Substitutions in a Minibinder Against an SCP2 Domain-Containing Protein

The target is an SCP2 domain-containing protein from a Pseudomonadota bacterium, possibly one domain of a longer chain.
Target sequence: MTIIDILQRGVDFSNTDEMTKEMLADFKDHRVGMKLDHEELTLVVKEGVISIEMGMQLDACHAAMQMKTIDVCSAIDNSFDLMEIREKGQLLKGDPTDMNIAVHFMATFPYFDAMVRLYQDDAGFREMVDQVKASL
The binder is a minibinder of 85 residues.
Starting binder sequence: SKYKKIVKEARDSADLFFVLFFLLRALMQSENEEETEELFLAALEIVESSDLDDEQFNVLLRLIIRAFRRVSERNERRERRRRRR

Co-folded model of the target and the binder:
């Protein structure tokens, strides 16, 4: 059980959940790189559909960030304080002063919101997240 | 409100998109009408005061409005169920 399993379960849910699909609908083409400890992946939102590609070609990403896997788990189990996110992420691509970059990161917001709701509502998903977080 | 202070401090420190992301998360979890409105207005302030092109402004604005409508509808349904008890 890895963070990739959690993230993929979130993708599967996000593409079937009506609330998430509605919120993704206006996002056309966004590639957001993520480095999670030793794993690299790309979150792809294309025509309102989210997917994961393993690996990260930084030149092909619109934006990219690095976070610890445990902090991603804390974002999903809703144990983040709003003010703590400023200390948890590091930009790998993008200018923090350029709000036009924000659209690319915000294209992933419905997906992360969906996982928060899934954590609260689905015991199997909750167990997955809790087990991965405890192993870190 | 503490949300206005958070937005002002974020503008000074150039981390507005992180703040926007987590304001919207807080909005989606809000069960209090007053807090819901405060979060909505704070998120709008970030987008309205940002130097965004028209397309990206409209995309972010629509996201914020959709989130607010979903939360407001959910909270209204929960209130109606409480009244029927």
């Amino acid at each position: 059980m890895t963070i990739i399993d959690i993230l993929q379960r979130g993708v599967d849910f996000s593409n079937t959940d009506e609330m998430t699909k509605e919120m993704l609908a206006d996002f056309k083409d966004h590639r957001v790189g993520m480095k999670l400890d030793h794993e690299e992946l790309t979150l792809v939102v294309k025509e309102g559909v989210i997917s994961i590609e393993m690996g990260m070609q930084l030149d092909a990403c619109h934006a990219a960030m690095q976070m610890k896997t445990i902090d991603v788990c804390s974002a999903i189990d809703n144990s983040f304080d709003l003010m703590e996110i400023r200390e948890k992420g590091q930009l790998l691509k993008g200018d923090p002063t350029d709000m036009n970059i924000a659209v690319h990161f915000m294209a992933t917001f419905p997906y992360f919101d969906a996982m928060v709701r899934l954590y609260q509502d689905d015991a199997g998903f909750r167990e997955m997240v809790d087990q991965v977080k405890a192993s870190l | 409100s503490k949300y206005k202070k958070i937005v002002k401090e974020a503008r000074d420190s150039a981390d507005l998109f992180f703040v926007l992301f987590f304001l919207l998360r807080a909005l989606m979890q809000s069960e209090n009408e007053e807090e819901t409105e405060e979060l909505f207005l704070a998120a709008l302030e970030i987008v309205e005061s940002s130097d965004l092109d028209d397309e990206q402004f409209n995309v972010l604005l629509r996201l914020i409005i959709r989130a607010f409508r979903r939360v407001s509808e959910r909270n209204e349904r929960r209130e109606r169920r409480r009244r029927r008890r």

The site on the target is built mostly from helices, with a few loop residues and one strand residue, Met65. It has two characters. Met23, Met83, Met99, Val103, Met106 and Phe109 offer a broad nonpolar surface, while Glu22, Asp26, Glu87 and Asp113 add negative charge and Arg86 adds positive charge. In the starting model the binder covers this site mainly with helix 2 and helix 4. Helix 2 lays Phe17, Phe18, Leu20, Phe21, Phe22, Leu24 and Met28 against the nonpolar surface. Helix 4 adds Leu60 and Leu63, and its Arg62, Arg66 and Arg70 face target acids.

The structures are models, and each effect comes from comparing the interface scores a structure prediction model gives them; nothing here is measured, and whether any design binds is unknown. Each step starts from the current lead, which at first is the starting design.

Step 1. The substitutions F21L/M28H/D53T/R70T are computed to be strongly unfavorable together, so the current lead stays. In helix 2, Phe21 packs on target Met106, Phe109 and Phe112, but Leu21 keeps only Met106. His28 holds Met28's contacts and adds a hydrogen bond to target Asp113. In a loop, the backbone of Thr53 hydrogen-bonds to target Asn100. Thr70, in helix 4, still packs on target Met19 but lacks Arg70's salt bridge with target Glu22. Lost aromatic packing and lost charge pairing may both contribute, though the set cannot separate them.

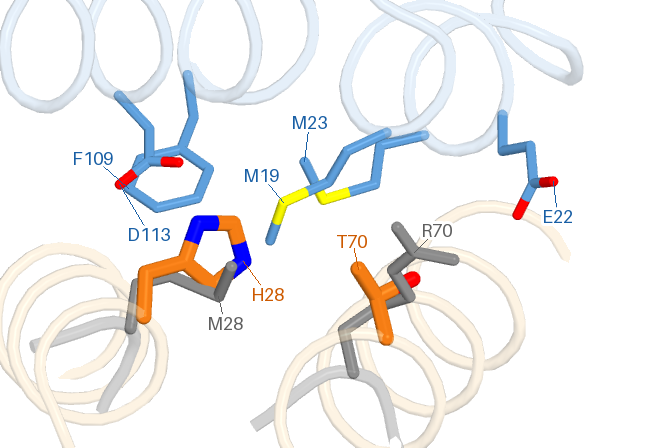
M28H and R70T, with target residues Met19, Glu22, Met23, Phe109 and Asp113; old side chains gray, new ones orange, target blue. Throughout, dashed lines are the polar contacts of just the one model drawn; the text follows the consensus of the predictions, so the two can differ.

Step 2. R25Q/Q29Y/Q56R/L60A brings a large predicted loss, and the lead is unchanged. In helix 2, Gln25 packs on target Phe109, and Tyr29 exchanges a hydrogen bond to target Gln120 for packing on Val116. In helix 4, the Arg56 side chain gains hydrogen bonds to target His104 and to the backbone of Asn100. Ala60 keeps target Met106 but loses Val103. The smaller alanine plausibly leaves the nonpolar surface less well covered, but four changes arrive together and none can be blamed alone.

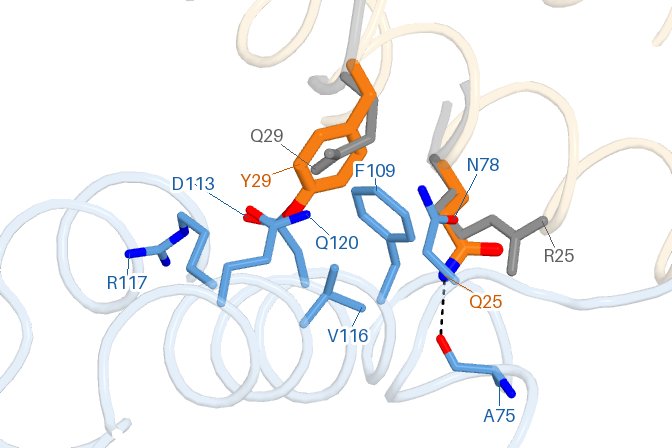
R25Q and Q29Y, with target residues Ala75, Asn78, Phe109, Asp113, Val116, Arg117 and Gln120.

Step 3. With R25K/L63D/A67R/R70P, the predicted loss is again large, and the current lead remains. Lys25, in helix 2, packs on target Ala75 and hydrogen-bonds to its backbone. The other three changes lie in helix 4. Arg67 gains packing on target Met23 and Phe109 and a salt bridge with Asp113. Asp63, however, gives up Leu63's packing on Met23 and Phe27, and Pro70 loses Arg70's contacts with Met19 and Glu22. One likely factor is the acid now standing where a nonpolar side chain met nonpolar residues, but the combination leaves its share unknown.

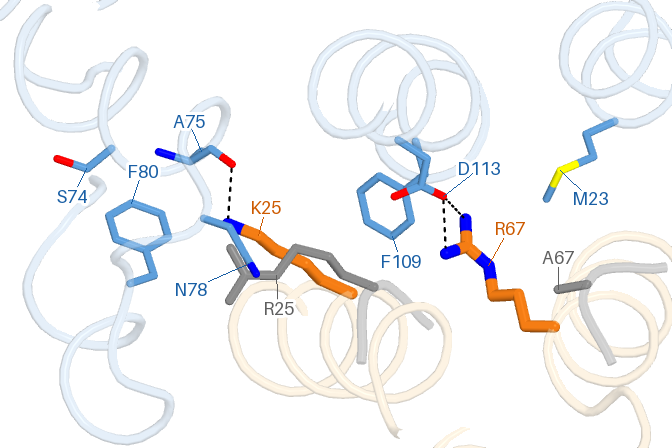
R25K and A67R, with target residues Met23, Ser74, Ala75, Asn78, Phe80, Phe109 and Asp113.

Step 4. L63F, a single substitution in helix 4, is computed to be neutral, and the lead is kept. Leu63 packs on target Met23, Phe27 and Met106. Phe63 keeps the first two and exchanges Met106 for Phe109 and Pro110. The larger aromatic ring is still nonpolar, which probably explains why this part of the target accepts it.

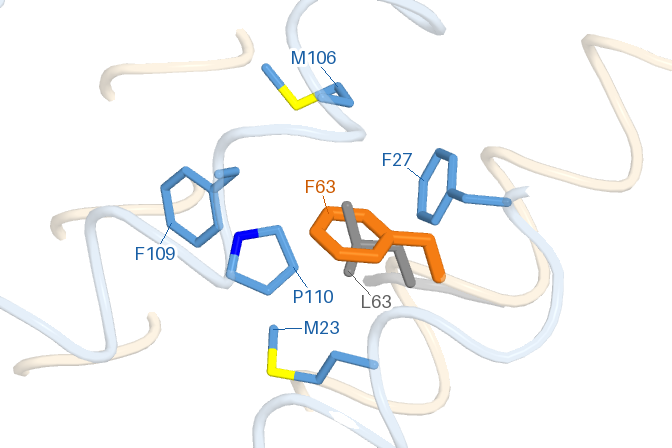
L63F, with target residues Met23, Phe27, Met106, Phe109 and Pro110.

Step 5. L20R, in the middle of helix 2, is computed to be unfavorable, a plain loss that leaves the lead in place. Leu20 packs on target Met106, whereas Arg20 packs on Met99 instead. Nearby, binder Asp15 also loses its salt bridge with target Arg86. A charged side chain among methionines, with no acid partner in the modelled contacts, is a reasonable explanation.

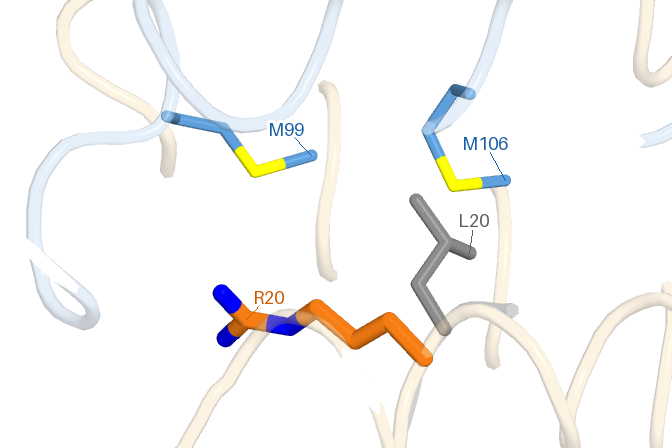
L20R, with target residues Met99 and Met106.

Step 6. L60R, in helix 4, gives a large predicted loss, so Leu60 stays in the lead. Both Leu60 and Arg60 pack on target Val103 and Met106, so the list of contacts alone does not explain the result. The probable difference is chemical: arginine brings a charge to a nonpolar spot and finds no partner for it there.

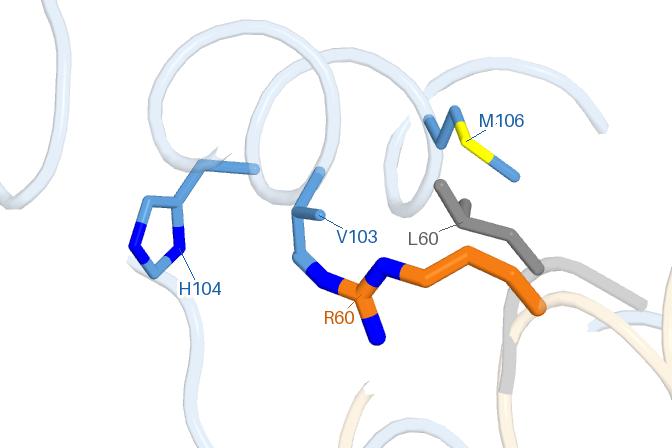
L60R, with target residues Val103, His104 and Met106.

Step 7. I6T, in helix 1, makes no appreciable predicted difference, and the current lead stands. Ile6 packs on target Met83, while Thr6 has no lasting contact with the target. Elsewhere, binder Phe17 picks up packing on Met65. The contact made by Ile6 therefore seems to contribute little on its own.

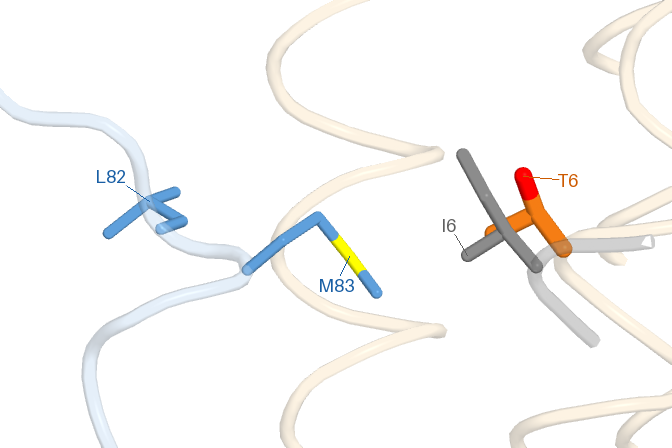
I6T, with target residues Leu82 and Met83.

Step 8. D53S, in the loop before helix 4, is predicted to change almost nothing, and Asp53 is retained. Asp53 only grazes target Asn100, and Ser53 makes no stable contact at all. With so little interaction to lose, a neutral result is unsurprising.

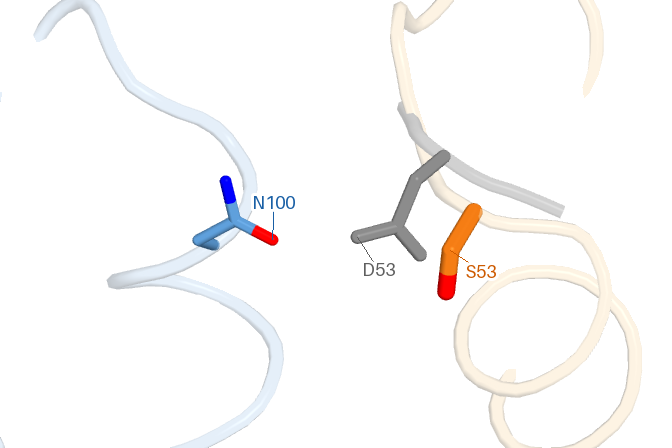
D53S, with target residue Asn100.

Step 9. F17M/L23V/D53N/V59Y is a predicted loss of ordinary size, and the lead does not change. In helix 2, Met17 keeps Phe17's packing on target Ala102 and Phe105 but loses Leu91 and Pro96, while Val23 drops Leu23's slight touch on Leu82. Asn53 no longer reaches Asn100. In helix 4, Tyr59 holds target Phe27 and adds Val103. The backbone of binder Ser13 also gains a hydrogen bond with the backbone of Pro96. These mixed contacts do not show which substitution is responsible.

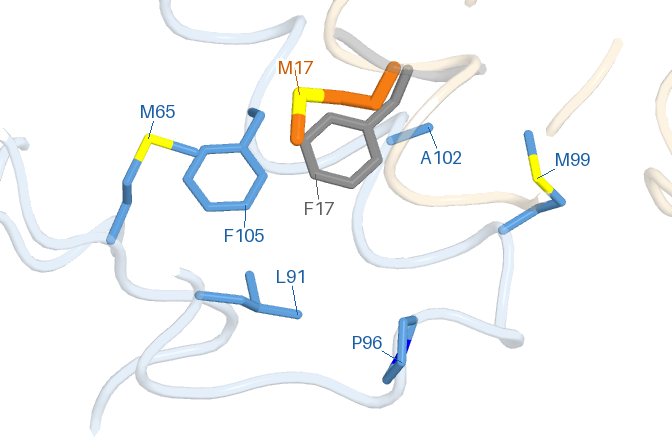
F17M, with target residues Met65, Leu91, Pro96, Met99, Ala102 and Phe105.

Step 10. I6V/L16M/V19L/Q56R comes out level with the current lead, which is kept. Val6 still packs on target Met83, and Met16 still packs on Met99. Leu19, in helix 2, gains packing on Leu82. Arg56, in helix 4, remains against Asn100 and Val103. The first three changes exchange one nonpolar side chain for another, which may be why so little shifts.

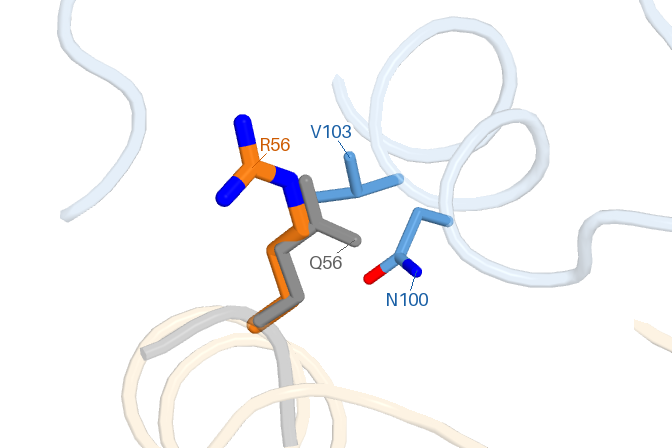
Q56R, with target residues Asn100 and Val103.

Step 11. F17R, near the start of helix 2, is computed to be neutral, and Phe17 remains in the lead. Phe17 packs on target Leu91, Pro96, Ala102 and Phe105, but Arg17 keeps only Leu91. The backbone of binder Leu16 gains a hydrogen bond with that of Pro96, and Leu52 gains packing on Val103. Whether these gains offset the lost packing is uncertain; the contacts do not clearly account for the result.

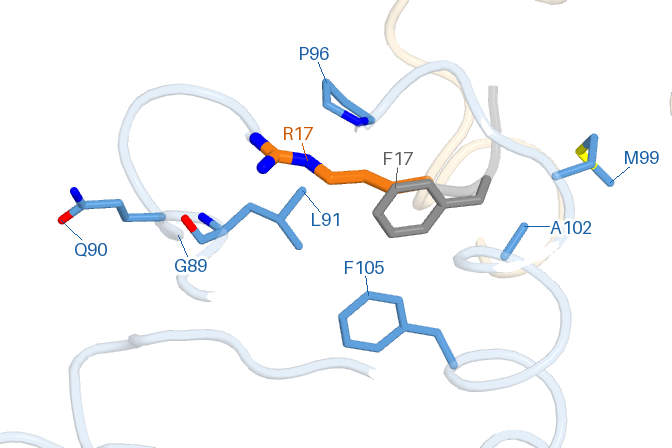
F17R, with target residues Gly89, Gln90, Leu91, Pro96, Met99, Ala102 and Phe105.

Step 12. M28P, in helix 2, is a plain predicted loss, so Met28 is retained. Met28 packs on target Met23, Phe109 and Asp113; Pro28 does little more than brush Asp113. Binder Arg70 gains a salt bridge with Asp113 but also comes close to the like charge of target Arg117. Proline generally fits poorly inside a helix, and that is a likely cause.

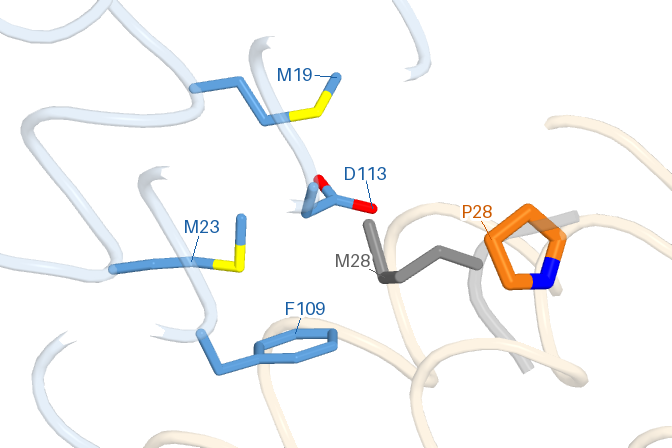
M28P, with target residues Met19, Met23, Phe109 and Asp113.

Step 13. R66K, in helix 4, is computed to be favorable and becomes the current lead. Like Arg66, the Lys66 side chain hydrogen-bonds to the backbone of target Glu22 and forms a salt bridge with Asp26. It also adds packing on Glu22 and Met23. Lysine keeps the positive charge this acidic edge suits, and the additional packing may account for the gain.

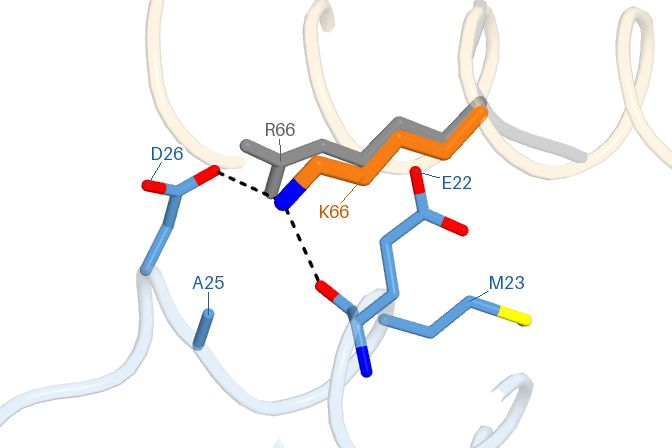
R66K, with target residues Glu22, Met23, Ala25 and Asp26.

Step 14. F18Y, in helix 2, leaves the prediction essentially level, and the lead with Lys66 stays. Phe18 packs on target Met65, Ile85 and Arg86; Tyr18 keeps Met65 and Ile85. Binder Arg25 loses its hydrogen bond to the backbone of Ala75, and Gln29 exchanges Gln120 for Asn78. Tyrosine preserves the aromatic ring, which probably limits the effect.

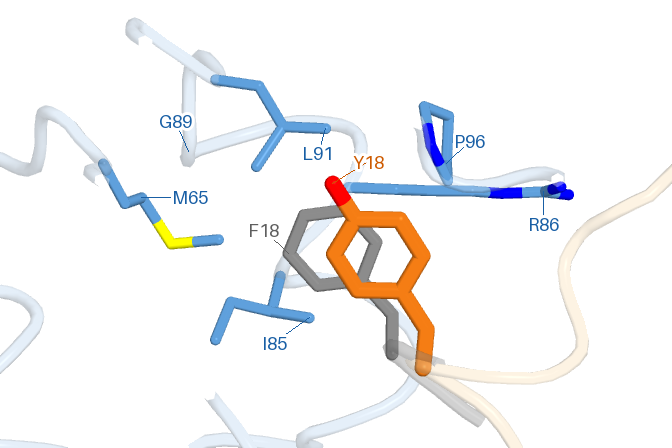
F18Y, with target residues Met65, Ile85, Arg86, Gly89, Leu91 and Pro96.

Step 15. F22Y, one helical turn further along, is also predicted to be neutral, and Phe22 is kept. Phe22 packs on target Phe80, Leu82 and Ile85, whereas Tyr22 packs on Leu82 and Met83. The aromatic side chain still rests on nonpolar neighbors, a plausible reason for the small effect.

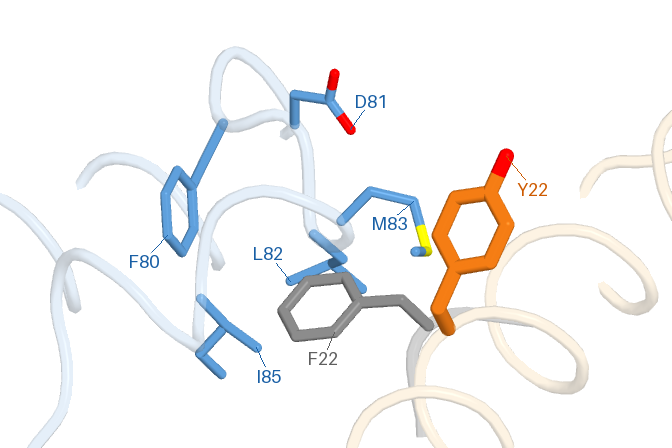
F22Y, with target residues Phe80, Asp81, Leu82, Met83 and Ile85.

Step 16. Q56Y, in helix 4, gives no clear predicted gain or loss, and the current lead continues. Gln56 packs on target Val103, and Tyr56 adds Asn100 to that contact. The additional packing appears to be worth little here, and the contacts do not say why.

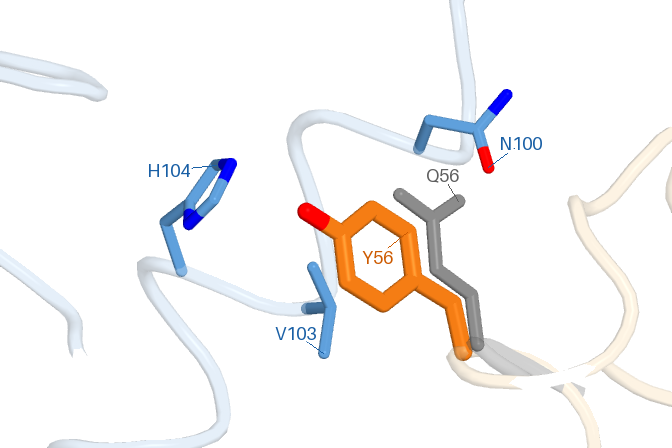
Q56Y, with target residues Asn100, Val103 and His104.

Step 17. I6K/F18S/R25V/R70F is a predicted gain and becomes the new lead. Lys6 keeps target Met83 and forms a salt bridge with Glu87. Ser18 replaces Phe18's packing with a hydrogen bond to Arg86. Val25 gives up Arg25's polar contacts for packing on Leu82, Met83 and Phe109. Phe70 loses the salt bridge with Glu22 but packs on Met19, Glu22 and Met23. Better matching of charge and nonpolar surface may explain the gain, though no single change can claim it.

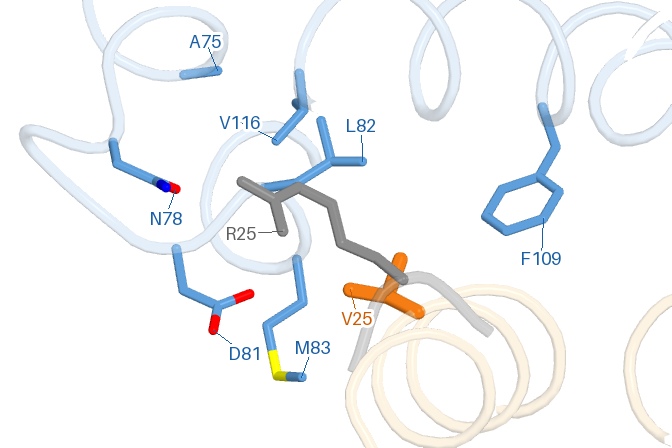
R25V, with target residues Ala75, Asn78, Asp81, Leu82, Met83, Phe109 and Val116.

The lead from Step 17 is the best design overall, with a large predicted improvement over the start. It carries I6K/F18S/R25V/R66K/R70F.
Final binder sequence: SKYKKKVKEARDSADLFSVLFFLLVALMQSENEEETEELFLAALEIVESSDLDDEQFNVLLRLIIKAFRFVSERNERRERRRRRR

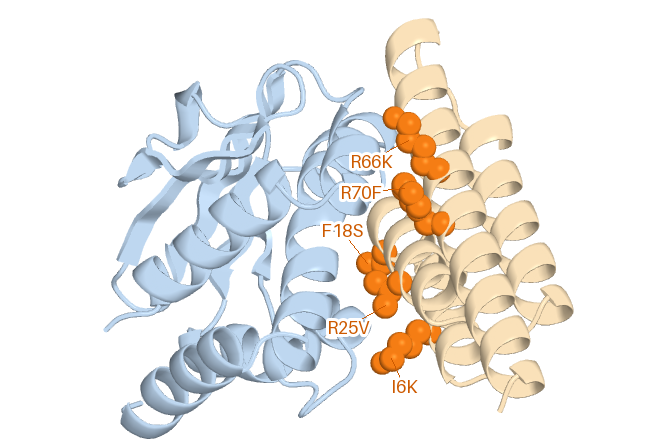
The whole final complex, target pale blue and binder pale orange, with side chains that differ from the start as orange spheres.

What this target wants from a binder, as far as the predictions show, is a nonpolar core with positive charge placed beside its acids. Leu20 and Leu60 face target methionines and Val103, and the predictions favor keeping both nonpolar: arginine alone is unfavorable at either position, most strongly at 60. Position 63 accepts leucine or phenylalanine; aspartate appears there only in a losing set. Met28 suits its place against Met23 and Phe109, and proline should be avoided there.

At position 66, a positive side chain meets Glu22 and Asp26, with lysine favored over arginine. Lysine at 6, beside Glu87, valine at 25 and phenylalanine at 70 are promising, but their support comes from one combined step. Positions 18, 22, 53 and 56 tolerate the single changes tried, and even Phe17 can become arginine without a clear predicted cost. The advice is therefore local: avoid unpaired charge at the methionine-facing core, and judge each position by its own neighbors.